Q: The target is the ferredoxin component of naphthalene 1,2-dioxygenase/salicylate 5-hydroxylase systems, from Alphaproteobacteria.

Target sequence: MSDETWQRVTDASAIQPDDPQKFTVGGEEIALYNIDGDIYATHNICTHAFASLADGFQENGEIECPLHEGRFDIKTGKMLCAPLVEDLQVYEVKVEDGAVFVKI

Starting minibinder: SEREEQARQIFSSFGEIVEERGLSLDELEKLRDEFIEARNRNDPSKMKGIIEALYKLFKSLGLEYSERTIRRMVAKKYKRFFGEDLEEVLNR

Structure prediction before any mutation:
């Protein structure tokens, strides 16, 4: 997108460690993650199958897709194992005044 | 109440999956209500049976989530809404 803007998503306190949540914002379905107090954002739909990553399992900075156990590095979006063939889109995040913003 | 509304969200992820497929929520909502009731009565055997029924419902709808994944998804929401470890509760 040539005209990306910061979109307010939710309160930062709503995103607890290892408990990802999905949101629709700026025309995109995204997942937000809390890793050691820092908030990260990826696209919510697994690149291998139509499954919500927010329904998956977060551990050690990775997100496991609930359908076929594909894993991604949350910070970079990098695919980590078969059957994945495509990296996950990540988004810029900032937290201001207790609110999470994502650049879309 | 807000606490009762939060408890009714225990199967919300499954509800979203079912709705995206254009399928009826009736059976899922019955299982949800039975699960909450079984928890309130401290009946872990019934809770286990309902999780198995949830897996079978999803399988009958052609939704290929494994039984292990179904149980892990319930456990994640259980911790969020009740603050308790589902596996410890089920193994009492």
């Amino acid at each position: 997108m040539s005209d990306e803007t910061w979109q307010r998503v939710t309160d930062a306190s709503a995103i607890q460690p290892d408990d990802p949540q999905k949101f629709t914002v700026g025309g995109e379905e995204i997942a937000l993650y809390n890793i050691d107090g820092d908030i990260y954002a990826t696209h919510n739909i697994c690149t291998h199958a139509f499954a919500s990553l927010a329904d998956g399992f977060q551990e050690n900075g990775e997100i496991e897709c609930p359908l076929h156990e594909g894993r991604f590095d949350i910070k970079t979006g990098k695919m980590l194992c078969a059957p994945l063939v495509e990296d996950l889109q990540v988004y810029e995040v900032k937290v201001e005044d207790g609110a999470v913003f994502v650049k879309i | 109440s807000e606490r009762e509304e939060q408890a009714r969200q225990i199967f919300s992820s499954f509800g979203e999956i079912v709705e995206e497929r254009g399928l009826s929520l009736d059976e899922l909502e019955k299982l949800r209500d039975e699960f909450i009731e079984a928890r309130n009565r401290n009946d872990p055997s019934k809770m286990k049976g309902i999780i198995e029924a949830l897996y079978k419902l999803f399988k009958s709808l052609g939704l290929e989530y494994s039984e292990r994944t179904i149980r892990r998804m319930v456990a994640k929401k259980y911790k969020r809404f009740f603050g308790e470890d589902l596996e410890e509760v089920l193994n009492r």

A: All structures and outcomes here are computed predictions, untested by experiment.

Q: Does predicted binding survive the binder mutations p.Ile17Met/p.Lys76Arg/p.Arg80Ala intact?

A: No, it weakens sharply, leaving no reliable placement. Originally, in helix 4, Lys76 hydrogen-bonds to the backbone of target Ala54 and Gly56, and Arg80 forms a salt bridge with target Asp19. Alanine cannot keep that bridge, which may contribute.

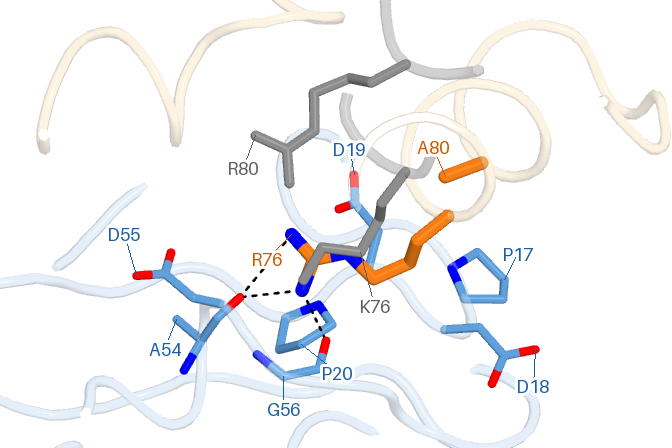
Mutations p.Lys76Arg/p.Arg80Ala near target Asp19, Ala54 and Gly56, with old side chains gray, new ones orange and target residues blue. Here and below, any dashes link polar atoms that lie close in one sampled model; the description keeps to bonds found in a majority of the models.

Q: What's the predicted effect of p.Glu16Asp/p.Ile17Val/p.Arg68Lys on binding?

A: Negative, strongly so. In the starting binder, Glu16 in helix 1 pairs with target Lys22, and Arg68 in helix 4 with target Glu69. The charges remain, so shorter reach may matter, though the new geometry is uncertain.

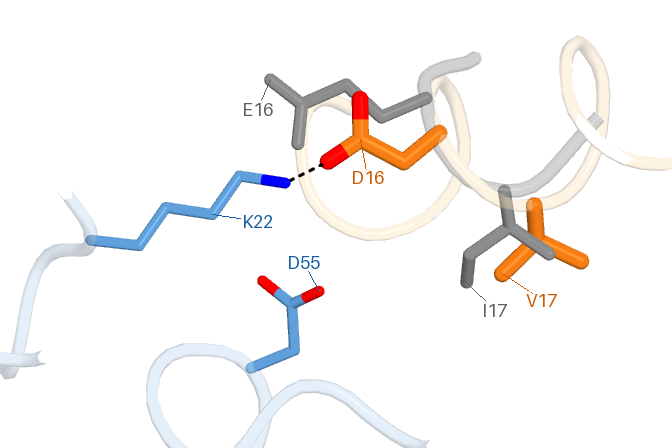
Mutations p.Glu16Asp/p.Ile17Val near target Lys22 and Asp55.

Q: Is p.Ser13Glu/p.Glu16Lys/p.Leu61Arg predicted to bind worse than the running best?

A: Yes, far worse, with no dependable pose. Binder Ser13 in helix 1 originally hydrogen-bonds to target Asp55. Glutamate there, and lysine facing target Lys22, would both bring like charges together.

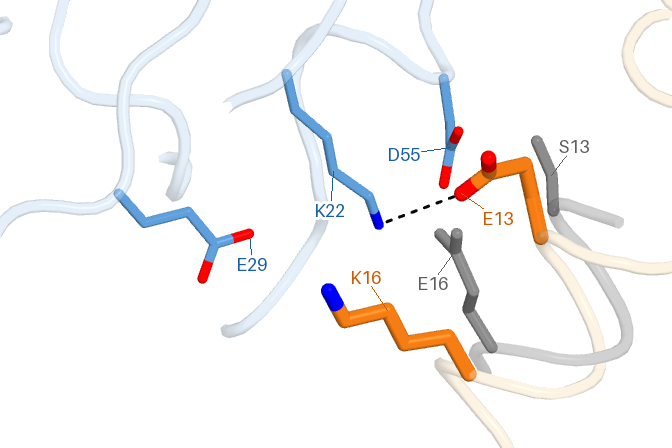
Mutations p.Ser13Glu/p.Glu16Lys near target Lys22, Glu29 and Asp55.

Q: If the binder carried p.Gln6Glu/p.Glu16Lys/p.Tyr65Phe, would modelled binding get stronger?

A: No, it would weaken greatly. The binder's loop residue Tyr65 rests against target Pro66 and Leu67. Phenylalanine keeps the ring but cannot be placed reliably here, and the charge reversal opposite target Lys22 is again a suspect.

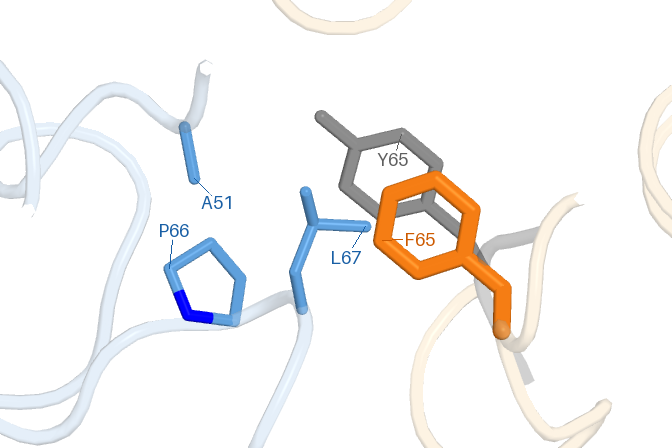
Mutation p.Tyr65Phe near target Pro66 and Leu67.

Q: Does p.Ile17Lys/p.Arg72Glu/p.Arg80Asn improve predicted binding?

A: No, it is a large regression, with the complex unresolved. Binder Arg72 in helix 4 normally lies against target Phe57 and pairs with target Glu64, which glutamate would probably repel. Asparagine also removes the charge facing target Asp19.

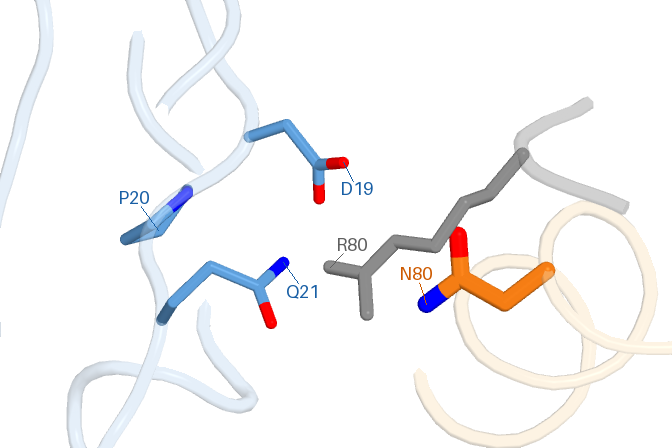
Mutation p.Arg80Asn near target Asp19 and Gln21.

Q: Is binding expected to survive p.Ser13Glu/p.Glu16Lys/p.Arg21Lys?

A: No, it falls steeply, and no clear pose emerges. Binder Arg21 has no steady contact to lose at this stage. The other two mutations again fare badly together, consistent with repulsion from target Asp55 and Lys22.

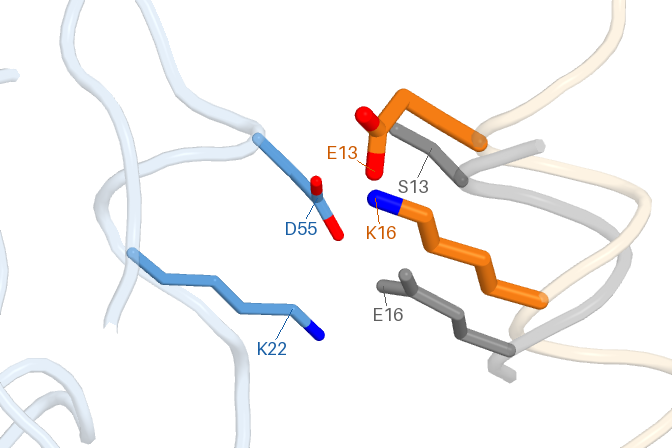
Mutations p.Ser13Glu/p.Glu16Lys near target Lys22 and Asp55.

Q: What's the computed effect of p.Glu16Asp/p.Tyr65Leu/p.Arg68Val on binding?

A: Very negative, and the arrangement is uncertain. Valine cannot form the salt bridge to target Glu69, and leucine may cover target Pro66 and Leu67 less well than an aromatic ring.

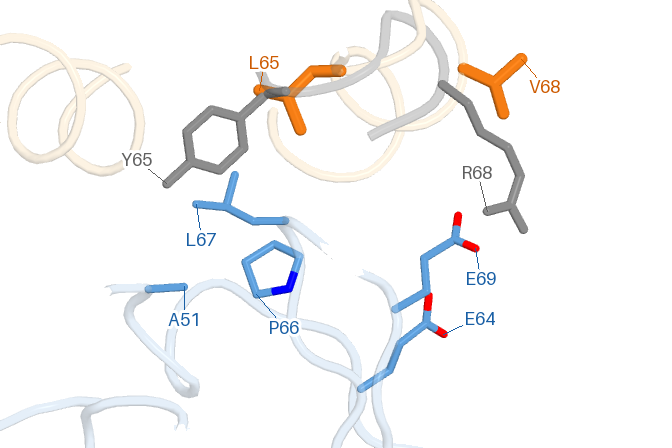
Mutations p.Tyr65Leu/p.Arg68Val near target Pro66, Leu67 and Glu69.

Q: Is p.Ile17Val/p.Tyr65Asp/p.Met73Arg worse in predicted binding than the running best?

A: Yes, much worse, without a trustworthy pose. Binder Met73 in helix 4 originally sits against target Asp55 and Phe57. Replacing both it and Tyr65 with charged residues plausibly spoils the hydrophobic packing.

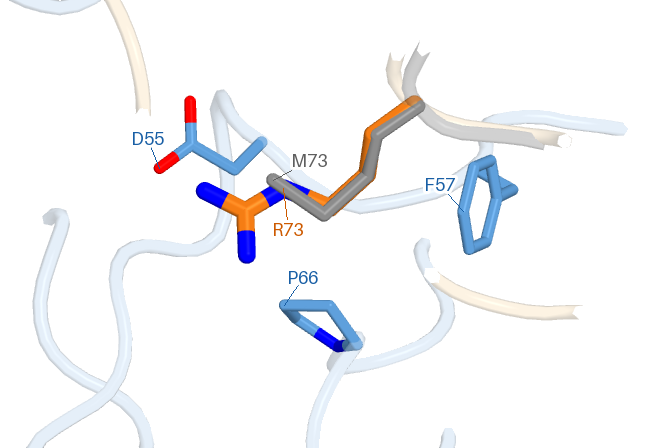
Mutation p.Met73Arg, laid onto the earlier design's pose, near target Asp55, Phe57 and Pro66.

Q: Would p.Glu20Tyr/p.Glu64Ile/p.Arg80Tyr strengthen modelled binding?

A: No, it would weaken markedly, leaving the placement unclear. Binder Glu20 and Glu64 only graze target Lys22 and Leu67, respectively. Losing the bridge to target Asp19 is the more obvious possible cost.

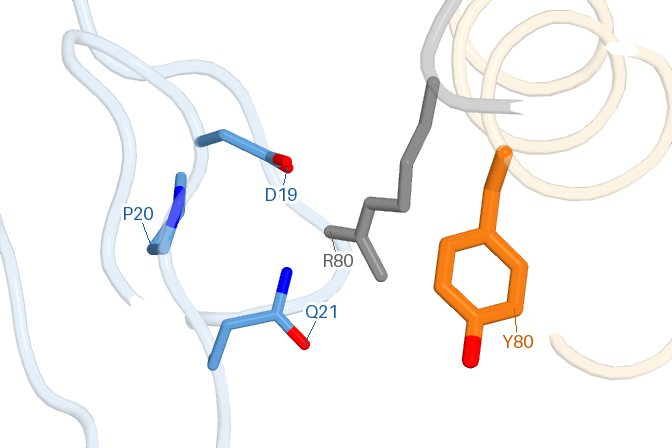
Mutation p.Arg80Tyr near target Asp19 and Gln21.

Q: Does p.Arg72Phe/p.Met73His/p.Arg80His represent a predicted improvement?

A: No, a major regression with no convincing complex. Rings might suit target Phe57, but phenylalanine and mostly neutral histidine are unlikely to replace the salt bridges to target Glu64 and Asp19. The starting design remains the running best.

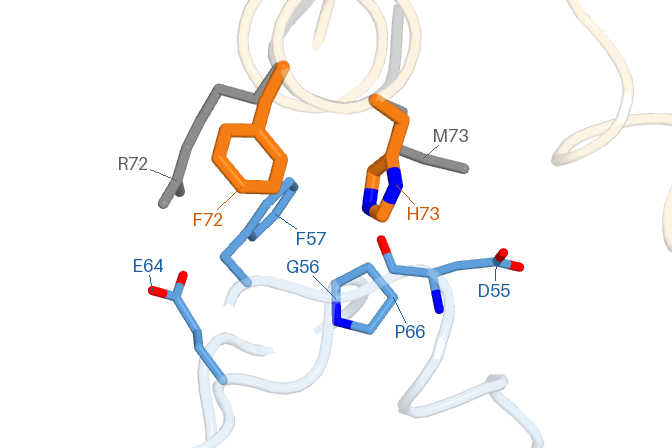
Mutations p.Arg72Phe/p.Met73His, laid onto the earlier design's pose, near target Asp55, Phe57 and Glu64.

Q: Does computed binding survive p.Asn40Lys/p.Thr69Ser/p.Lys79Arg intact?

A: Yes, and it improves greatly, so all three carry forward. In helix 4, Ser69 keeps threonine's contact with target Phe57 and its hydrogen bond to the backbone of target Pro66, but stops packing against that proline. Binder positions 40 (helix 2) and 79 (helix 4) make no steady contact before or after.

Elsewhere, binder Arg21 gains a hydrogen bond to the backbone of target Phe50, and binder Glu64 gains one to target His68. The smaller serine may let the binder settle differently, but no single mutation can take the credit.

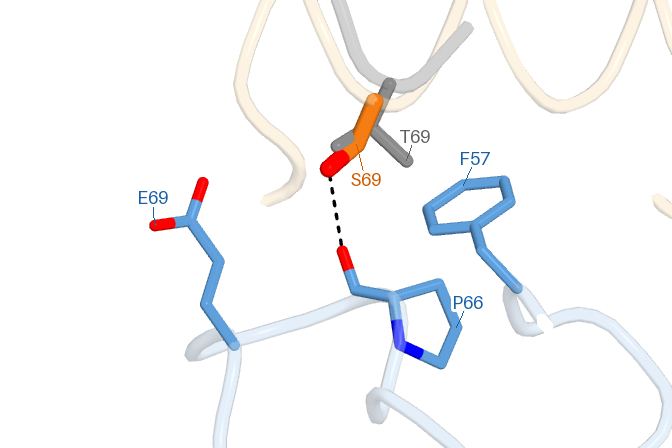
Mutation p.Thr69Ser near target Phe57, Pro66 and Glu69.

Q: What's the predicted effect of p.Asp43Glu/p.Leu61Lys/p.Tyr65Phe?

A: Negative, by a wide margin. Phe65 touches target Pro66 and Leu67 as tyrosine does, while binder positions 43 (a loop) and 61 (helix 3) still lack steady target contacts. The contacts don't explain this drop.

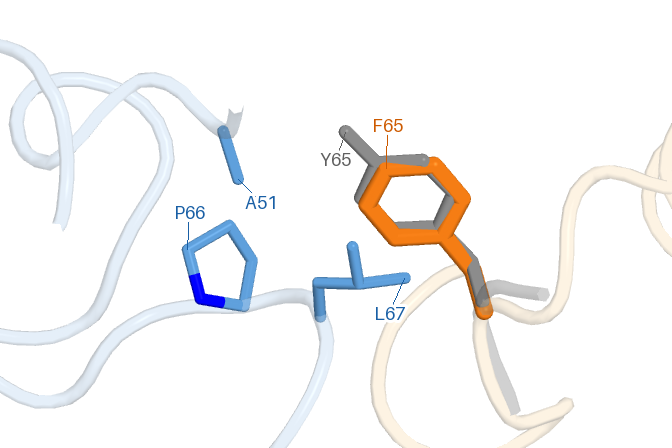
Mutation p.Tyr65Phe near target Ala51, Pro66 and Leu67.

Q: Is p.Ser13His/p.Arg72Leu/p.Lys76Ser expected to bind worse than the running best?

A: Yes, far worse, and it cannot be positioned confidently. Leucine cannot pair with target Glu64, serine is probably too short to reach the backbone of target Ala54 and Gly56, and histidine may crowd target Asp55.

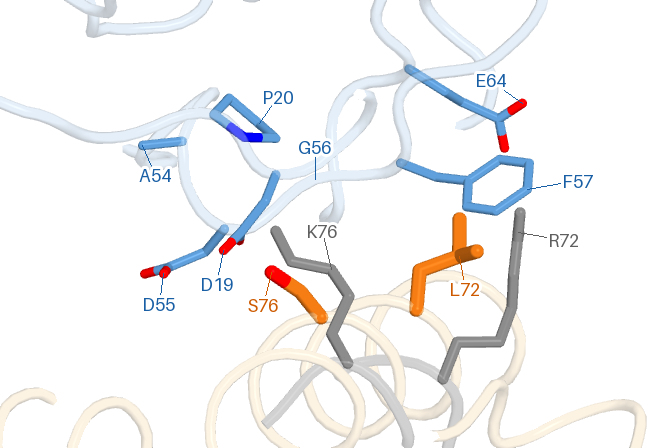
Mutations p.Arg72Leu/p.Lys76Ser near target Ala54, Gly56, Phe57 and Glu64.

Q: With p.Ser13Ala/p.Tyr65Ala/p.Arg80Lys, would predicted binding get stronger?

A: No, it would weaken severely. Ala13 touches target Asp55 without the hydrogen bond, Ala65 keeps target Leu67 but loses Pro66, and Lys80 loses the bridge to target Asp19 despite its charge.

Binder Met73 also leaves target Asp55 and Phe57, the bond to target His68 disappears, and binder Glu16 approaches the like-charged Asp55. New links from binder Ser69 to target Glu69 and binder Lys77 to target Asp55 apparently cannot compensate.

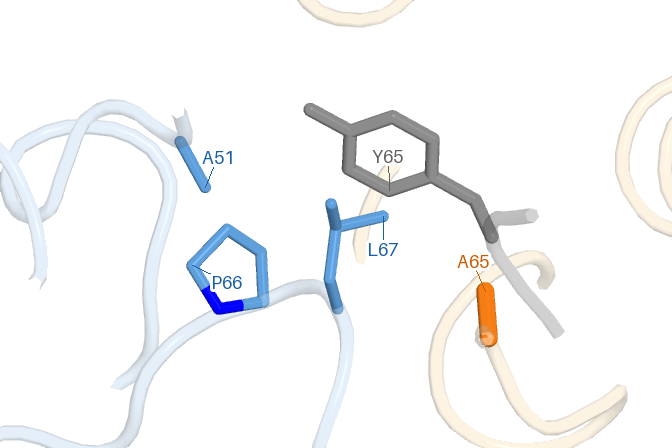
Mutation p.Tyr65Ala near target Pro66 and Leu67.

Q: Does p.Ile10Val/p.Ser69Thr/p.Arg79Lys improve modelled binding?

A: No, it is a large regression. Thr69 packs against target Pro66 again, and the bond to target His68 is lost. Binder Lys76 trades contact with target Phe57 for a bond to the backbone of target Asp55. Threonine may fit less well, though the mutations at binder positions 10 and 79, neither in steady contact, could also matter.

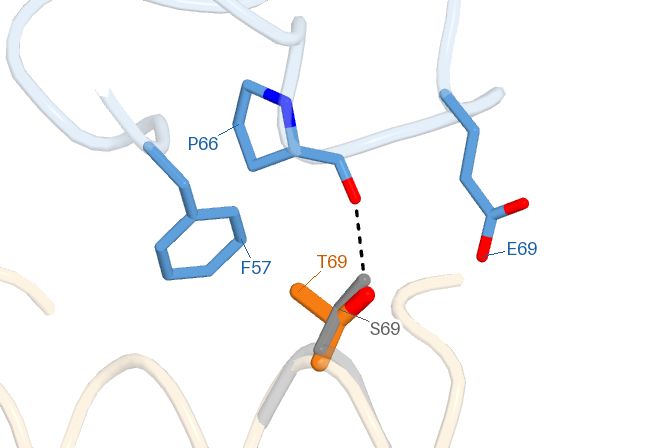
Mutation p.Ser69Thr near target Phe57, Pro66 and Glu69.

Q: Does predicted binding hold up under p.Val18Leu/p.Ile36Val/p.Ser69Asn?

A: Yes, and it improves, so all three join the running best. Asn69 keeps serine's contacts and adds packing and a hydrogen bond with target Glu69, which also regains its salt bridge to binder Arg68. The longer amide plausibly helps by reaching both backbone and carboxylate. Binder positions 18 and 36, in helices 1 and 2, make no steady target contact but could act indirectly.

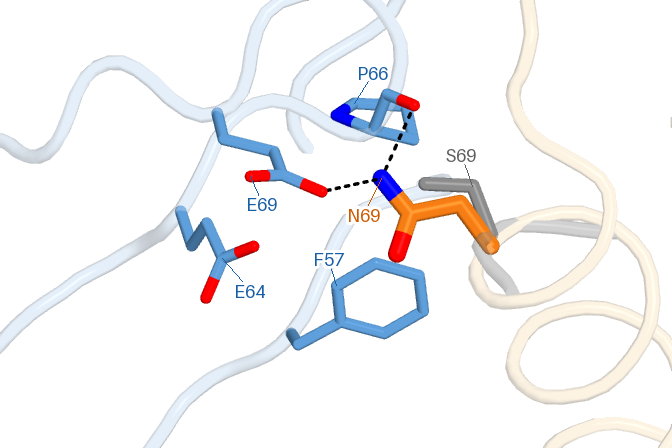
Mutation p.Ser69Asn near target Phe57, Pro66 and Glu69.

Q: What's the expected effect of p.Leu23His/p.Asn69Val/p.Phe81Tyr on binding?

A: Strongly negative. Val69 packs against target Phe57 and Pro66 but loses asparagine's hydrogen bonds, a likely cost. Binder Glu64, Met73 and Lys76 also lose contacts with target His68, Pro66 and Phe57, respectively. Binder positions 23 and 81 make no steady target contact, though indirect effects are possible.

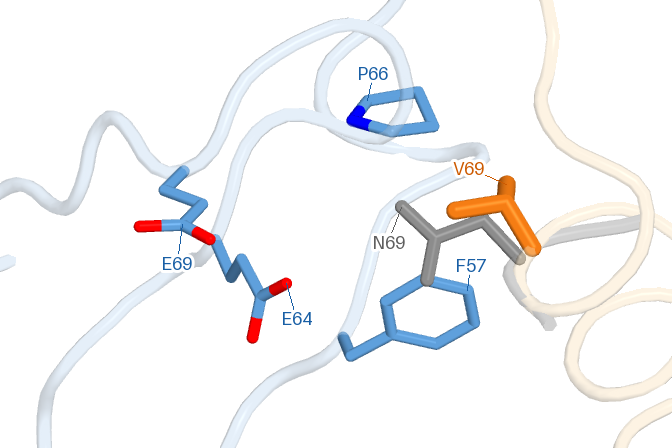
Mutation p.Asn69Val near target Phe57, Pro66 and Glu69.

Q: Which design is best overall?

A: The one carrying p.Val18Leu/p.Ile36Val/p.Asn40Lys/p.Thr69Asn/p.Lys79Arg, predicted to bind far better than the start, with a confidently modelled interface.

Final sequence: SEREEQARQIFSSFGEILEERGLSLDELEKLRDEFVEARKRNDPSKMKGIIEALYKLFKSLGLEYSERNIRRMVAKKYRRFFGEDLEEVLNR

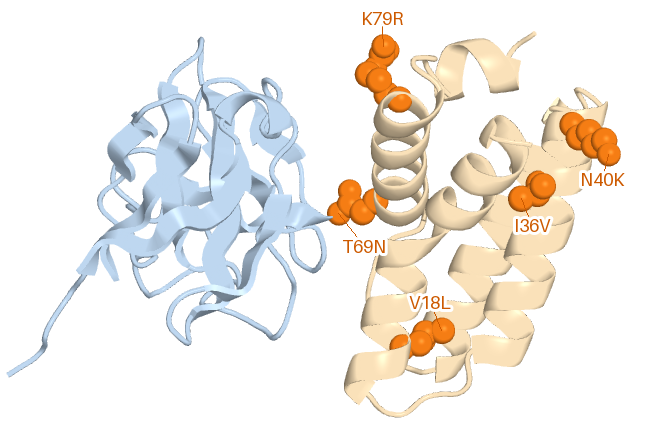
The final complex, with the target pale blue, the binder pale orange and side chains that differ from the start as orange spheres.

Q: What does this target want from a binder?

A: The predictions favor a packed center, with binder Tyr65 against target Pro66 and Leu67, and binder Met73 against target Asp55, Phe57 and Pro66. At binder position 69 they favor a hydrogen-bond donor without beta branching: serine or, in the best design, asparagine.

Around that center they favor long, complementary charges, with binder Glu16, Arg68, Arg72 and Arg80 facing target Lys22, Glu69, Glu64 and Asp19, respectively. Binder Ser13 and Glu64 hydrogen-bond to target Asp55 and His68, while binder Arg21 and Lys76 reach the target backbone.

They disfavor variants that bring like charges together, shorten or neutralize salt-bridging side chains, put charges in place of Tyr65 and Met73, or place threonine or valine at binder position 69. Because every variant combines mutations, each of these preferences is an inference.